# Antibody replacements at the acidic and hydrophobic face of a response regulatory domain

The site on this Bacteroidota response regulatory domain-containing protein posed a mixed chemical problem. Acidic loops lay beside a partly hydrophobic helix and a strand bearing aromatic side chains, so an antibody Fv had to cover nonpolar surface without stranding charged groups. All structures and binding outcomes described here came from computational prediction, not from measurement.

Target sequence: MNMSSELKLENFNWSNKKILIAEDEDSNFRFLEMVLMRTSVKIFWAHDGIEAIKLAKLHNPDLILMDIKMPNMDGLEATREIKKFLPDVHIIAQTAFATENDEKLSFEAGCSDYLSKPIRAKKIIEVVSKYFE

Starting Fv: VH: QVQLQESGPGLVKPSETLSLTCTVSGYSITDGNNINWIRQPFGKGLEWMGYIVIEGLTLFNPSLKNRVTISRDTSKNQFSLKLSSVTAADTAVYYCARVRRSGKLEYWGQGTTVTVSS VL: DIQMTQSPSSLSASVGDRVTITCRASQDIYGYLNWYQQKPGKAPKLLIYYADKLQSGVPSRFSGSGSGTDYTFTISSLQPEDIATYFCQQYRGGYNTFGGGTKLEIK

Predicted complex (target, then binder):
């Protein structure tokens, strides 16, 4: 794979794609939204894990960015539930700790990849592009 | 307790720049918060001016035609608003407000009145 | 940009009345809408979030409903302390837009 360090936000057009972002902190969500909206991707916002399940059913997203630590229902539990009805959806975990155990638990729940906090704009595009081609 | 307090000159001359400060206590602004500036002309509705979020990213109301700047000073735990080229139409009460979750403007400053003399 | 049309701009009602205020968005906002109460000389106070969720400490006579572009705020039995101006706020897409406000007066 040719991983260019010059991947630019404006180089991608994802206008036919849908991303669901499960993130309870408004500031974190707005950062992700600002980075991704330059690609014209359609973005849905889930404020917790229960809402993530609901919106995944309703909108059939192509990819999910899932914060693992959320109130009411954590992201791993939400991931397991979503994979029951969308087994092929790519779910990318957002984690504050990239320990070996946290990574293992994310993949066991059904995540395809992860992003370590603090998340960099370039890293978001790199990871998402793997699943959008 | 989280508190926000607006401060700045109460009177600004037309064509000059309005400059306000939002002083934050009860948390460190380095923790990445969504701080909004909202204004309300006398007897009128609320107008969202913009916000600043983590990494210093900003988004502004397009209706303000690039007259707005929002910034932060982490050493003073403060956010700042600048509005350039003011007119009498910019006379309003100015609020800073914090969002944590669900787009909720839960924490508001008391507001500060700015008059643009015509 | 998403525009919010709030109606009515003012209304007068008696204690005990059911009061209804509406906000209409120029495009689908997916329930990303909050309702605020503002008393004279004070900052707005959040009452309802995410279209229909009651904020902690807010009396149950206040409620919200709606989806898509059409949202409704209701006071089931108006109380004297409910004299205020009420605003909706949409927050889809990062841009925040307030409705024009509804000034509520009692008798």
């Amino acid at each position: 794979m040719n991983m260019s360090s010059e991947l630019k936000l404006e180089n991608f057009n994802w206008s036919n794609k849908k991303i669901l972002i499960a993130e309870d902190e408004d500031s974190n969500f707005r950062f992700l939204e600002m980075v991704l909206m330059r690609t014209s991707v359609k973005i849905f916002w889930a404020h917790d894990g229960i809402e993530a399940i609901k919106l995944a059913k309703l909108h059939n997203p192509d990819l999910i960015l899932m914060d693992i630590k959320m109130p009411n229902m954590d992201g791993l539990e939400a991931t397991r539930e979503i994979k029951k009805f969308l087994p092929d959806v790519h779910i990318i975990a957002q984690t504050a700790f990239a320990t070996e155990n946290d990574e293992k638990l994310s993949f066991e729940a059904g995540c395809s990849d992860y992003l370590s906090k603090p998340i960099r704009a370039k890293k978001i595009i790199e990871v998402v592009s793997k699943y959008f081609e | 307790q989280v508190q926000l307090q607006e401060s700045g000159p109460g009177l600004v001359k037309p064509s000059e720049t309005l400059s306000l400060t939002c002083t934050v206590s009860g948390y460190s602004i380095t923790d990445g918060n969504n701080i909004n500036w909202i204004r309300q002309p006398f007897g009128k509705g609320l107008e969202w001016m913009g916000y600043i979020v983590i990494e210093g990213l900003t988004l502004f109301n397009p209706s303000l035609k690039n007259r707005v700047t929002i910034s932060r000073d982490t050493s003073k735990n403060q956010f700042s608003l600048k509005l350039s080229s003011v007119t009498a139409a910019d006379t309003a009460v100015y609020y800073c407000a914090r969002v944590r979750r669900s787009g909720k403007l839960e924490y508001w400053g008391q507001g500060t009145t700015v008059t643009v003399s015509s | 940009d998403i525009q919010m049309t709030q109606s009515p701009s003012s209304l007068s009602a008696s204690v005990g009345d059911r009061v209804t205020i509406t906000c209409r968005a120029s495009q689908d906002i997916y329930g990303y809408l909050n309702w605020y109460q503002q008393k004279p000389g004070k900052a707005p106070k959040l009452l309802i979030y995410y279209a229909d969720k009651l904020q902690s400490g807010v009396p149950s006579r206040f409620s919200g409903s709606g989806s898509g572009t059409d949202y409704t705020f209701t006071i089931s039995s108006l109380q004297p302390e409910d004299i205020a101006t009420y605003f909706c706020q949409q927050y889809r897409g990062g841009y925040n837009t307030f409705g024009g406000g509804t000034k509520l007066e009692i008798k």

Numbering ran sequentially along each chain, without an antibody numbering scheme. Each design was made from, and compared with, the best design up to that point, called the reference.

## Heavy Gly103Asp

Heavy Gly103Asp greatly weakened predicted binding. The backbone of this CDR-H3 glycine had hydrogen-bonded to target Asp26, whereas the variant had no reliable pose. A carboxylate placed beside another probably caused repulsion, crowding or both. The starting Fv remained the reference.

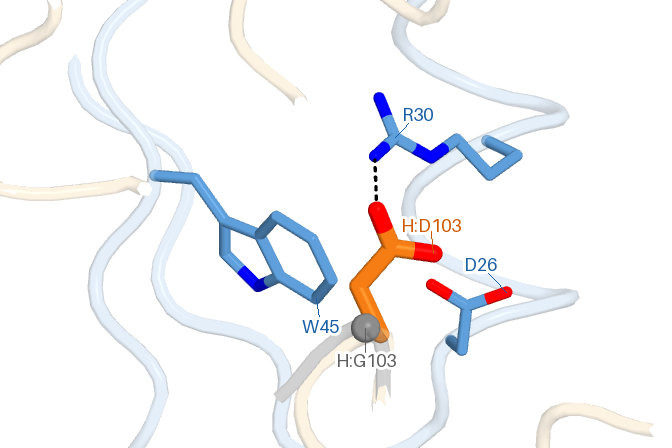
Heavy Gly103Asp near target Asp26, Arg30 and Trp45, with the old residue in gray, the new in orange and the target's residues in blue. Only one of the repeated predictions is pictured each time, with dashes for its possible hydrogen bonds; the text goes by what most predictions agree on, which may be fewer bonds.

## Heavy Leu57Ile/light Gly94Asp

The binder was changed by heavy Leu57Ile/light Gly94Asp, and severe impairment was predicted. Heavy Leu57 in CDR-H2 had rested against target Phe31 and Met34, while light Gly94 in CDR-L3 had grazed target Arg30 and Glu33. No dependable complex emerged, and neither replacement was kept. Altered branching or the added charge could have been responsible.

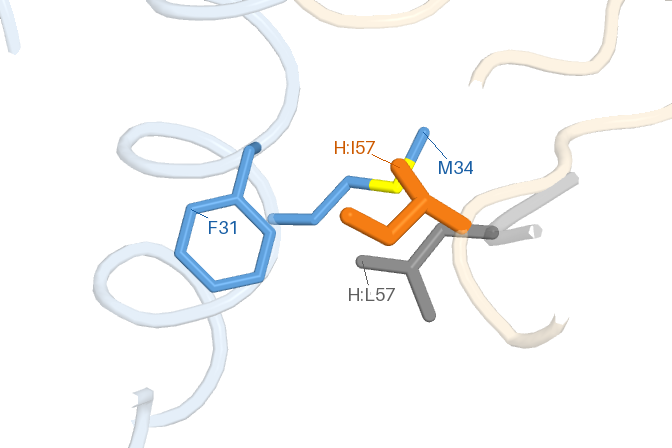
Heavy Leu57Ile, overlaid on the earlier pose, with target Phe31 and Met34.

## Heavy Tyr51Gln/Arg100Trp

Heavy Tyr51Gln/Arg100Trp merited a look because it sharply impaired modelled binding. Tyr51 in CDR-H2 had lain against target Arg30, and Arg100 in CDR-H3 had formed a salt bridge with target Glu25 and a backbone hydrogen bond with target Asp26. The pair removed both an aromatic surface and a complementary charge, so the uncertain pose could not be traced to either. It was discarded.

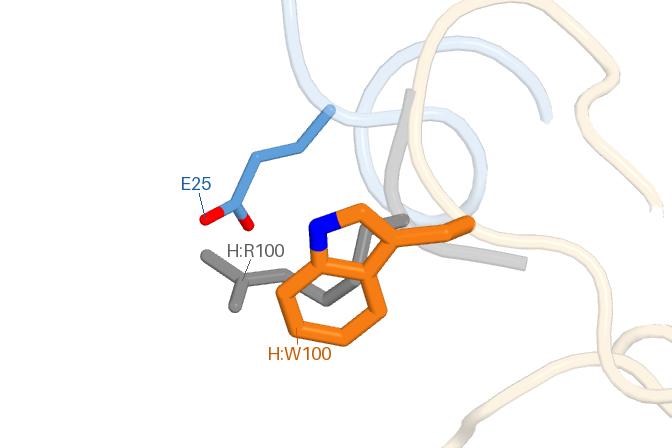
Heavy Arg100Trp beside target Glu25.

## Heavy Val53Ile

Heavy Val53Ile strengthened predicted binding. Valine at this CDR-H2 position had contacted target Ser27 and Arg30, and isoleucine also reached target Phe31 and Met34. The extra carbon apparently filled hydrophobic space along the helix, outweighing the loss of heavy Ile54 packing against target Ser27 and Asn28. This design became the reference.

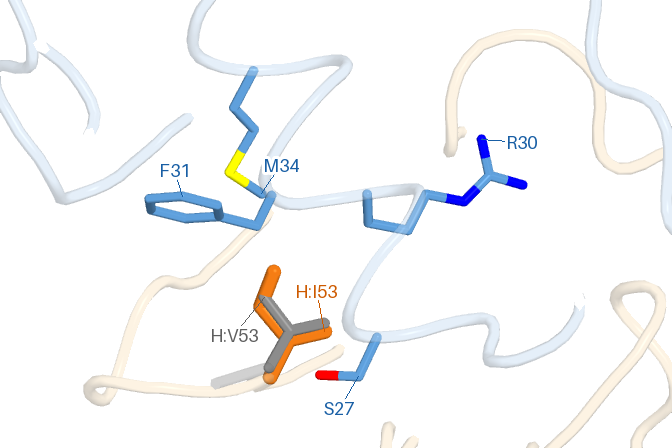
Heavy Val53Ile among target Ser27, Arg30, Phe31 and Met34.

## Heavy Gly32Leu/Ile53Phe

With heavy Gly32Leu/Ile53Phe, the predicted consequence was poorer binding. Phenylalanine retained the partners of Ile53, but leucine in CDR-H1 made no consistent contact where glycine had brushed target Ser27. Heavy Ile54 lost its backbone hydrogen bond to target Ser27, and packing lapsed between heavy Tyr51 and target Arg30 and between light Tyr91 and target His47. Added bulk at either position may have displaced these neighbors. The reference stood.

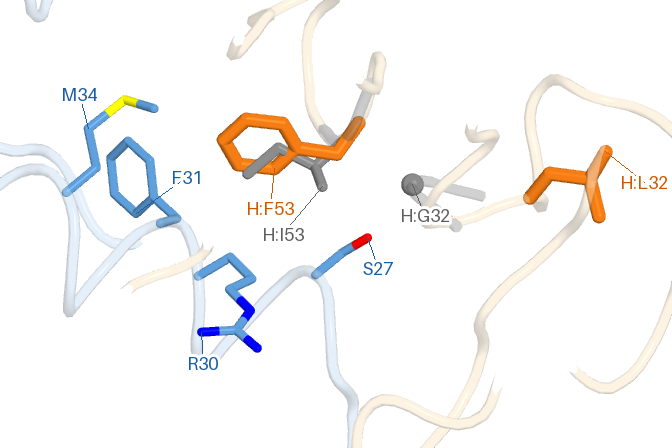
Heavy Ile53Phe and Gly32Leu with target Ser27, Arg30, Phe31 and Met34.

## Heavy Ile53Trp

Heavy Ile53Trp was informative because it drastically impaired computed binding. The snug contact of isoleucine with the target helix gave way to an unreliable pose, suggesting that the space could not take an indole ring. Ile53 was retained.

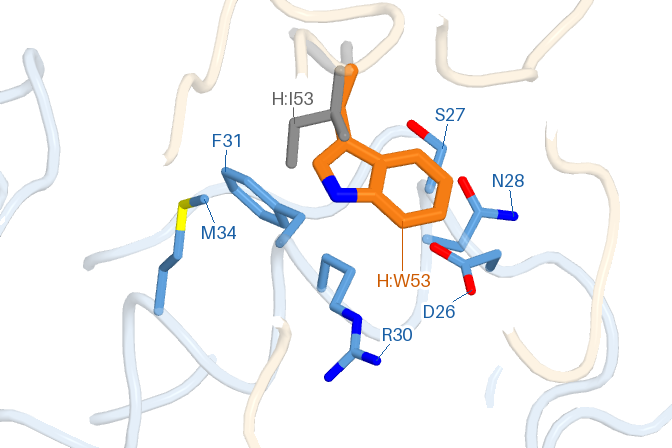
Heavy Ile53Trp, overlaid on the earlier pose, with target Asp26, Ser27, Asn28, Arg30, Phe31 and Met34.

## Heavy Leu57Ile

Heavy Leu57Ile, now alone, greatly weakened predicted binding and left no credible pose. Isoleucine matches leucine in size but branches nearer the backbone, so the fit against target Phe31 and Met34, or the loop conformation, probably depended on shape. This replacement might also have sufficed to explain its earlier result with light Gly94Asp. Leu57 stayed.

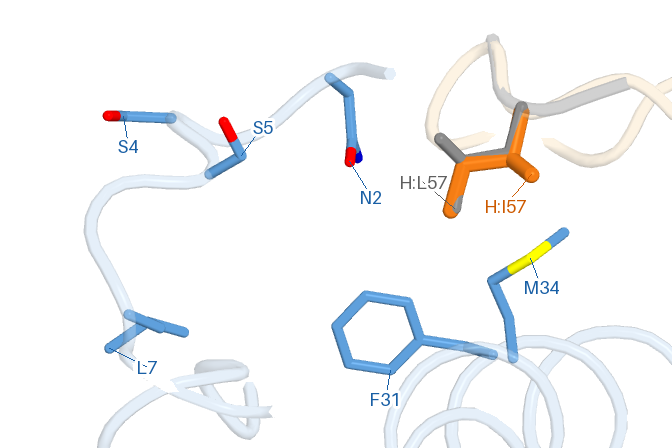
Heavy Leu57Ile with target Phe31, Met34 and nearby N-terminal residues.

## Heavy Arg101Gln/light Tyr32Arg

Heavy Arg101Gln/light Tyr32Arg was followed by a large predicted impairment. Heavy Arg101 in CDR-H3 had formed salt bridges with target Asp24 and Glu25. Light Tyr32 in CDR-L1 had packed against target Trp45 and His47 and hydrogen-bonded to the Trp45 backbone. Losing either the charge or the ring could explain why no convincing complex formed, and the pair was dropped.

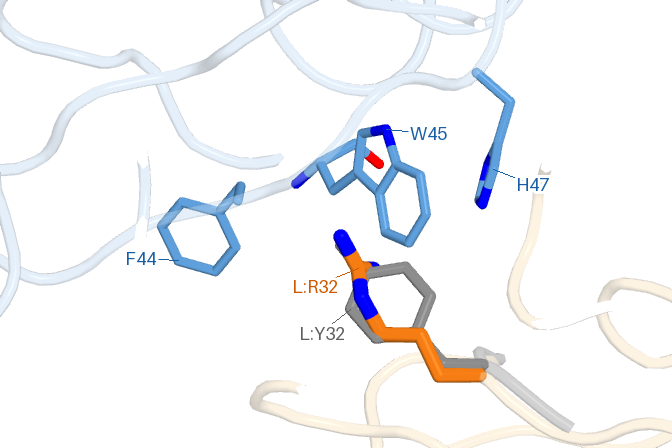
Light Tyr32Arg, overlaid on the earlier pose, with target Phe44, Trp45 and His47.

## Heavy Thr58Ile/Gly103Tyr

Heavy Thr58Ile/Gly103Tyr deserved attention because it severely impaired modelled binding, with no settled pose. Thr58 in CDR-H2 had only skimmed target Asn2 and Met34, whereas Gly103 had bonded to target Asp26. Together with the aspartate result, this suggested little room for a side chain at heavy 103, although Ile58 may have contributed. Neither was adopted.

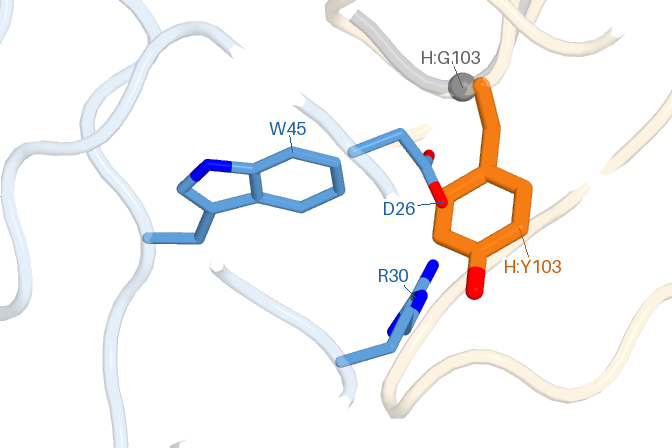
Heavy Gly103Tyr, overlaid on the earlier pose, with target Asp26, Arg30 and Trp45.

## Heavy Phe60Thr/Arg100Asn

Heavy Phe60Thr/Arg100Asn weakened predicted binding substantially, and the pose was indeterminate. Phe60 in CDR-H2 had made no lasting target contact, so the short, neutral asparagine, unable to form a salt bridge with target Glu25, was the more obvious suspect. A structural role for Phe60 was not excluded. The reference was unchanged.

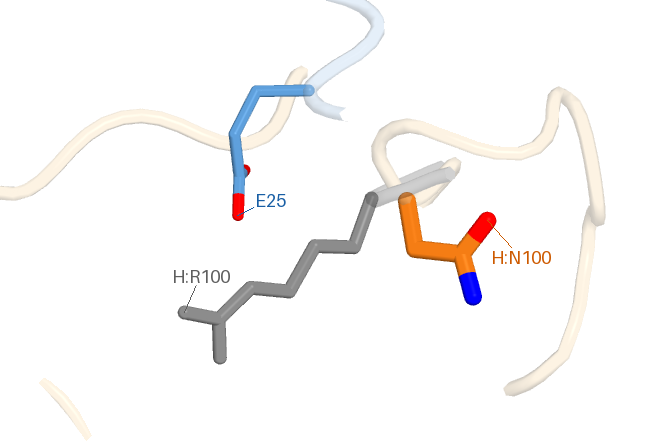
Heavy Arg100Asn, overlaid on the earlier pose, with target Glu25.

## Heavy Arg101Lys

The binder was changed by heavy Arg101Lys, with essentially no net predicted effect. Lysine kept the packing and salt bridge with target Asp24 but lost the bridge to target Glu25. A cation reaching Asp24 thus appeared sufficient. Arginine was carried forward.

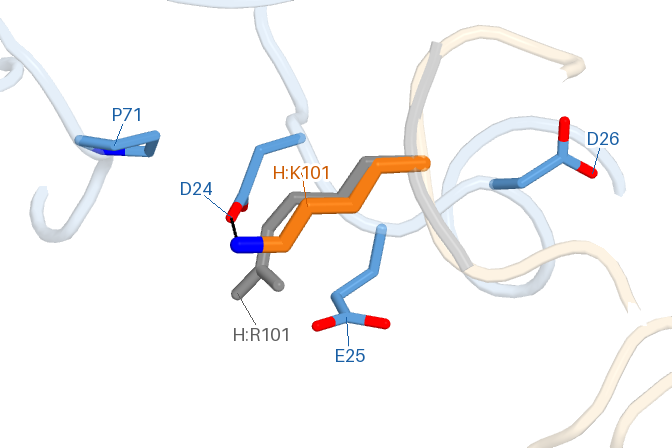
Heavy Arg101Lys near target Asp24, Glu25, Asp26 and Pro71.

## Heavy Gly32Asn/Ser102Arg

Heavy Gly32Asn/Ser102Arg was of interest because it improved predicted binding. Arg102 in CDR-H3 preserved the contact of serine with target His47 and added salt bridges to target Asp48 and Glu51. Asn32 made only glancing contact with target Glu25 and Ser27, while heavy Ile54 regained packing against Ser27. The new charge pairs were the likelier cause, though neither replacement was tested alone. Both entered the reference.

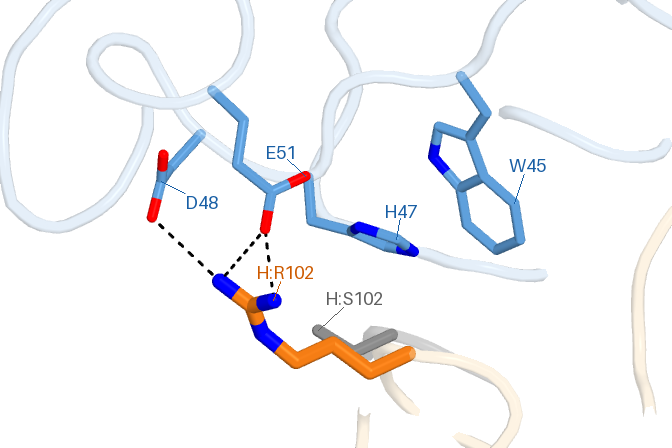
Heavy Ser102Arg with target Trp45, His47, Asp48 and Glu51.

## Heavy Val99Ala/light Arg92Gln

Heavy Val99Ala/light Arg92Gln greatly strengthened predicted binding. Heavy Ala99 in CDR-H3 still packed against target Asp26. Light Arg92 in CDR-L3 had hydrogen-bonded to the backbone of target Ile43, but glutamine merely brushed Ile43 and Lys42. Light Tyr30 gained packing against target Lys42, and the light Gly94 backbone bonded to target Glu33. Packing by heavy Ile54, heavy Arg100 and light Tyr91 diminished.

These contacts did not readily explain so large a gain. Less crowding at target Asp26 and removal of a cation near target Lys42 were both plausible. This design became the reference.

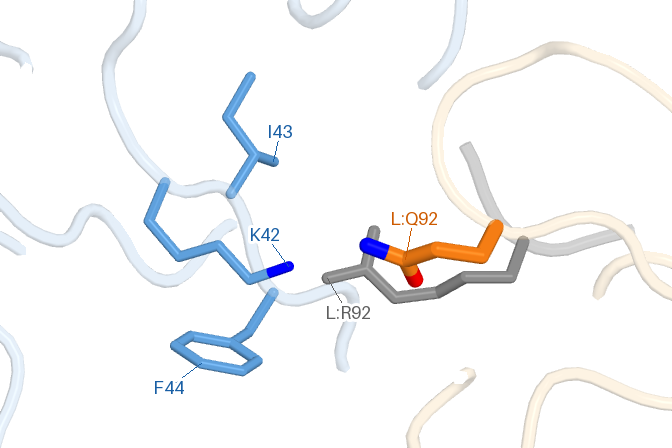
Light Arg92Gln beside target Lys42, Ile43 and Phe44.

## Heavy Leu57Glu/Leu59Tyr

Heavy Leu57Glu/Leu59Tyr brought a steep decline in computed binding, without a trustworthy pose. Glutamate introduced charge where Leu57 had covered target Phe31 and Met34, and tyrosine enlarged a CDR-H2 residue that had scarcely met target Met34. The poor match of a carboxylate to that nonpolar patch was a likely contributor. Both leucines were retained.

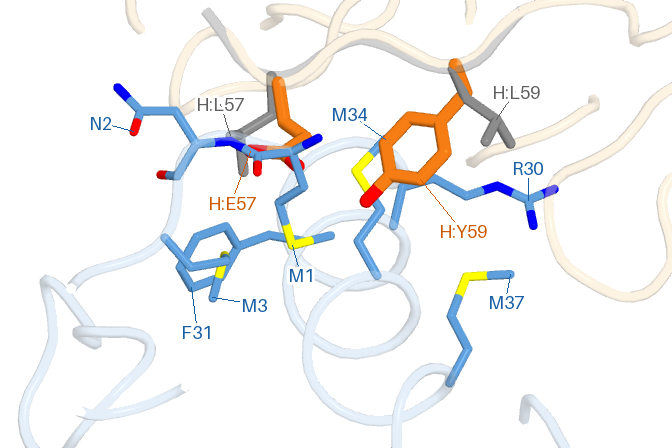
Heavy Leu57Glu and Leu59Tyr, overlaid on the earlier pose, with target Arg30, Phe31, Met34, Met37 and the N terminus.

## Heavy Ala99Arg/light Tyr95Ser

Heavy Ala99Arg/light Tyr95Ser warranted notice because it strongly impaired predicted binding. Heavy Ala99 had adjoined target Asp26, and light Tyr95 in CDR-L3 had packed against target Met37. The variant could not be placed reliably and was set aside. Arginine may have been too large despite its complementary charge, or serine too small to cover the methionine.

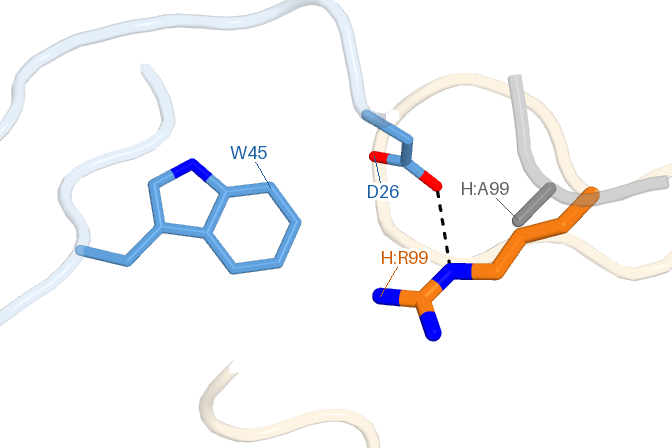
Heavy Ala99Arg near target Asp26 and Trp45.

## Light Gly93Pro/Gly94Asn

Light Gly93Pro/Gly94Asn strengthened predicted binding. Gly93 had grazed target Glu33 and Met37, and proline grazed only Glu33. Asn94 kept the backbone hydrogen bond to Glu33 and added packing against Met37. Neighboring light Gln92 gained contact with target Phe29 and hydrogen bonds to target Glu33 and the Ile43 backbone. Replacing consecutive glycines may have stiffened CDR-L3 in a suitable conformation. Both replacements were kept.

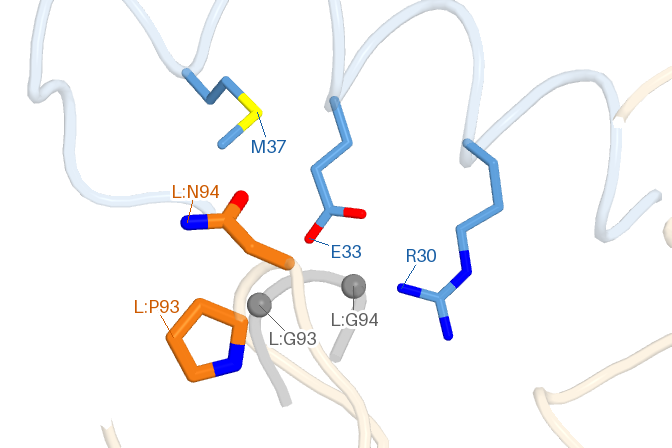
Light Gly94Asn and Gly93Pro with target Arg30, Glu33 and Met37.

## The resulting Fv and the requirements of the site

The best design combined heavy Gly32Asn/Val53Ile/Val99Ala/Ser102Arg with light Arg92Gln/Gly93Pro/Gly94Asn. Its interface was modelled with confidence, and it was predicted to bind far better than the starting Fv.

Final Fv: VH: QVQLQESGPGLVKPSETLSLTCTVSGYSITDNNNINWIRQPFGKGLEWMGYIIIEGLTLFNPSLKNRVTISRDTSKNQFSLKLSSVTAADTAVYYCARARRRGKLEYWGQGTTVTVSS VL: DIQMTQSPSSLSASVGDRVTITCRASQDIYGYLNWYQQKPGKAPKLLIYYADKLQSGVPSRFSGSGSGTDYTFTISSLQPEDIATYFCQQYQPNYNTFGGGTKLEIK

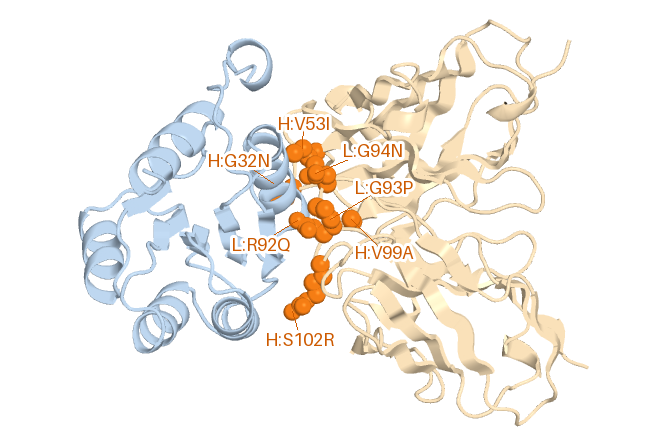
The whole final complex, with the target in pale blue, the binder in pale orange and side chains differing from the start as orange spheres.

The predictions favored cations at heavy 100 to 102, facing target Asp24, Glu25, Asp48 and Glu51, with lysine tolerated at 101. Beside target Asp26 they favored small residues, namely glycine at heavy 103 and, less certainly, alanine at heavy 99. Target Phe31 and Met34 were best matched by precisely shaped aliphatic side chains, isoleucine at heavy 53 and leucine at heavy 57.

In the favored design, light Tyr30, Tyr32, Tyr50 and Tyr91 covered the target surface around Phe44, Trp45 and His47. Neutral amides at light 92 and 94, flanking a proline, engaged target Glu33, Ile43 and Met37, although their individual contributions were unresolved.

Single replacements argued against aspartate at heavy 103, tryptophan at heavy 53 and isoleucine at heavy 57. More tentatively, because the evidence came from paired replacements, the predictions disfavored removing the CDR-H3 cations or interface tyrosines, adding bulk beside target Asp26, and placing charge against target Phe31 and Met34.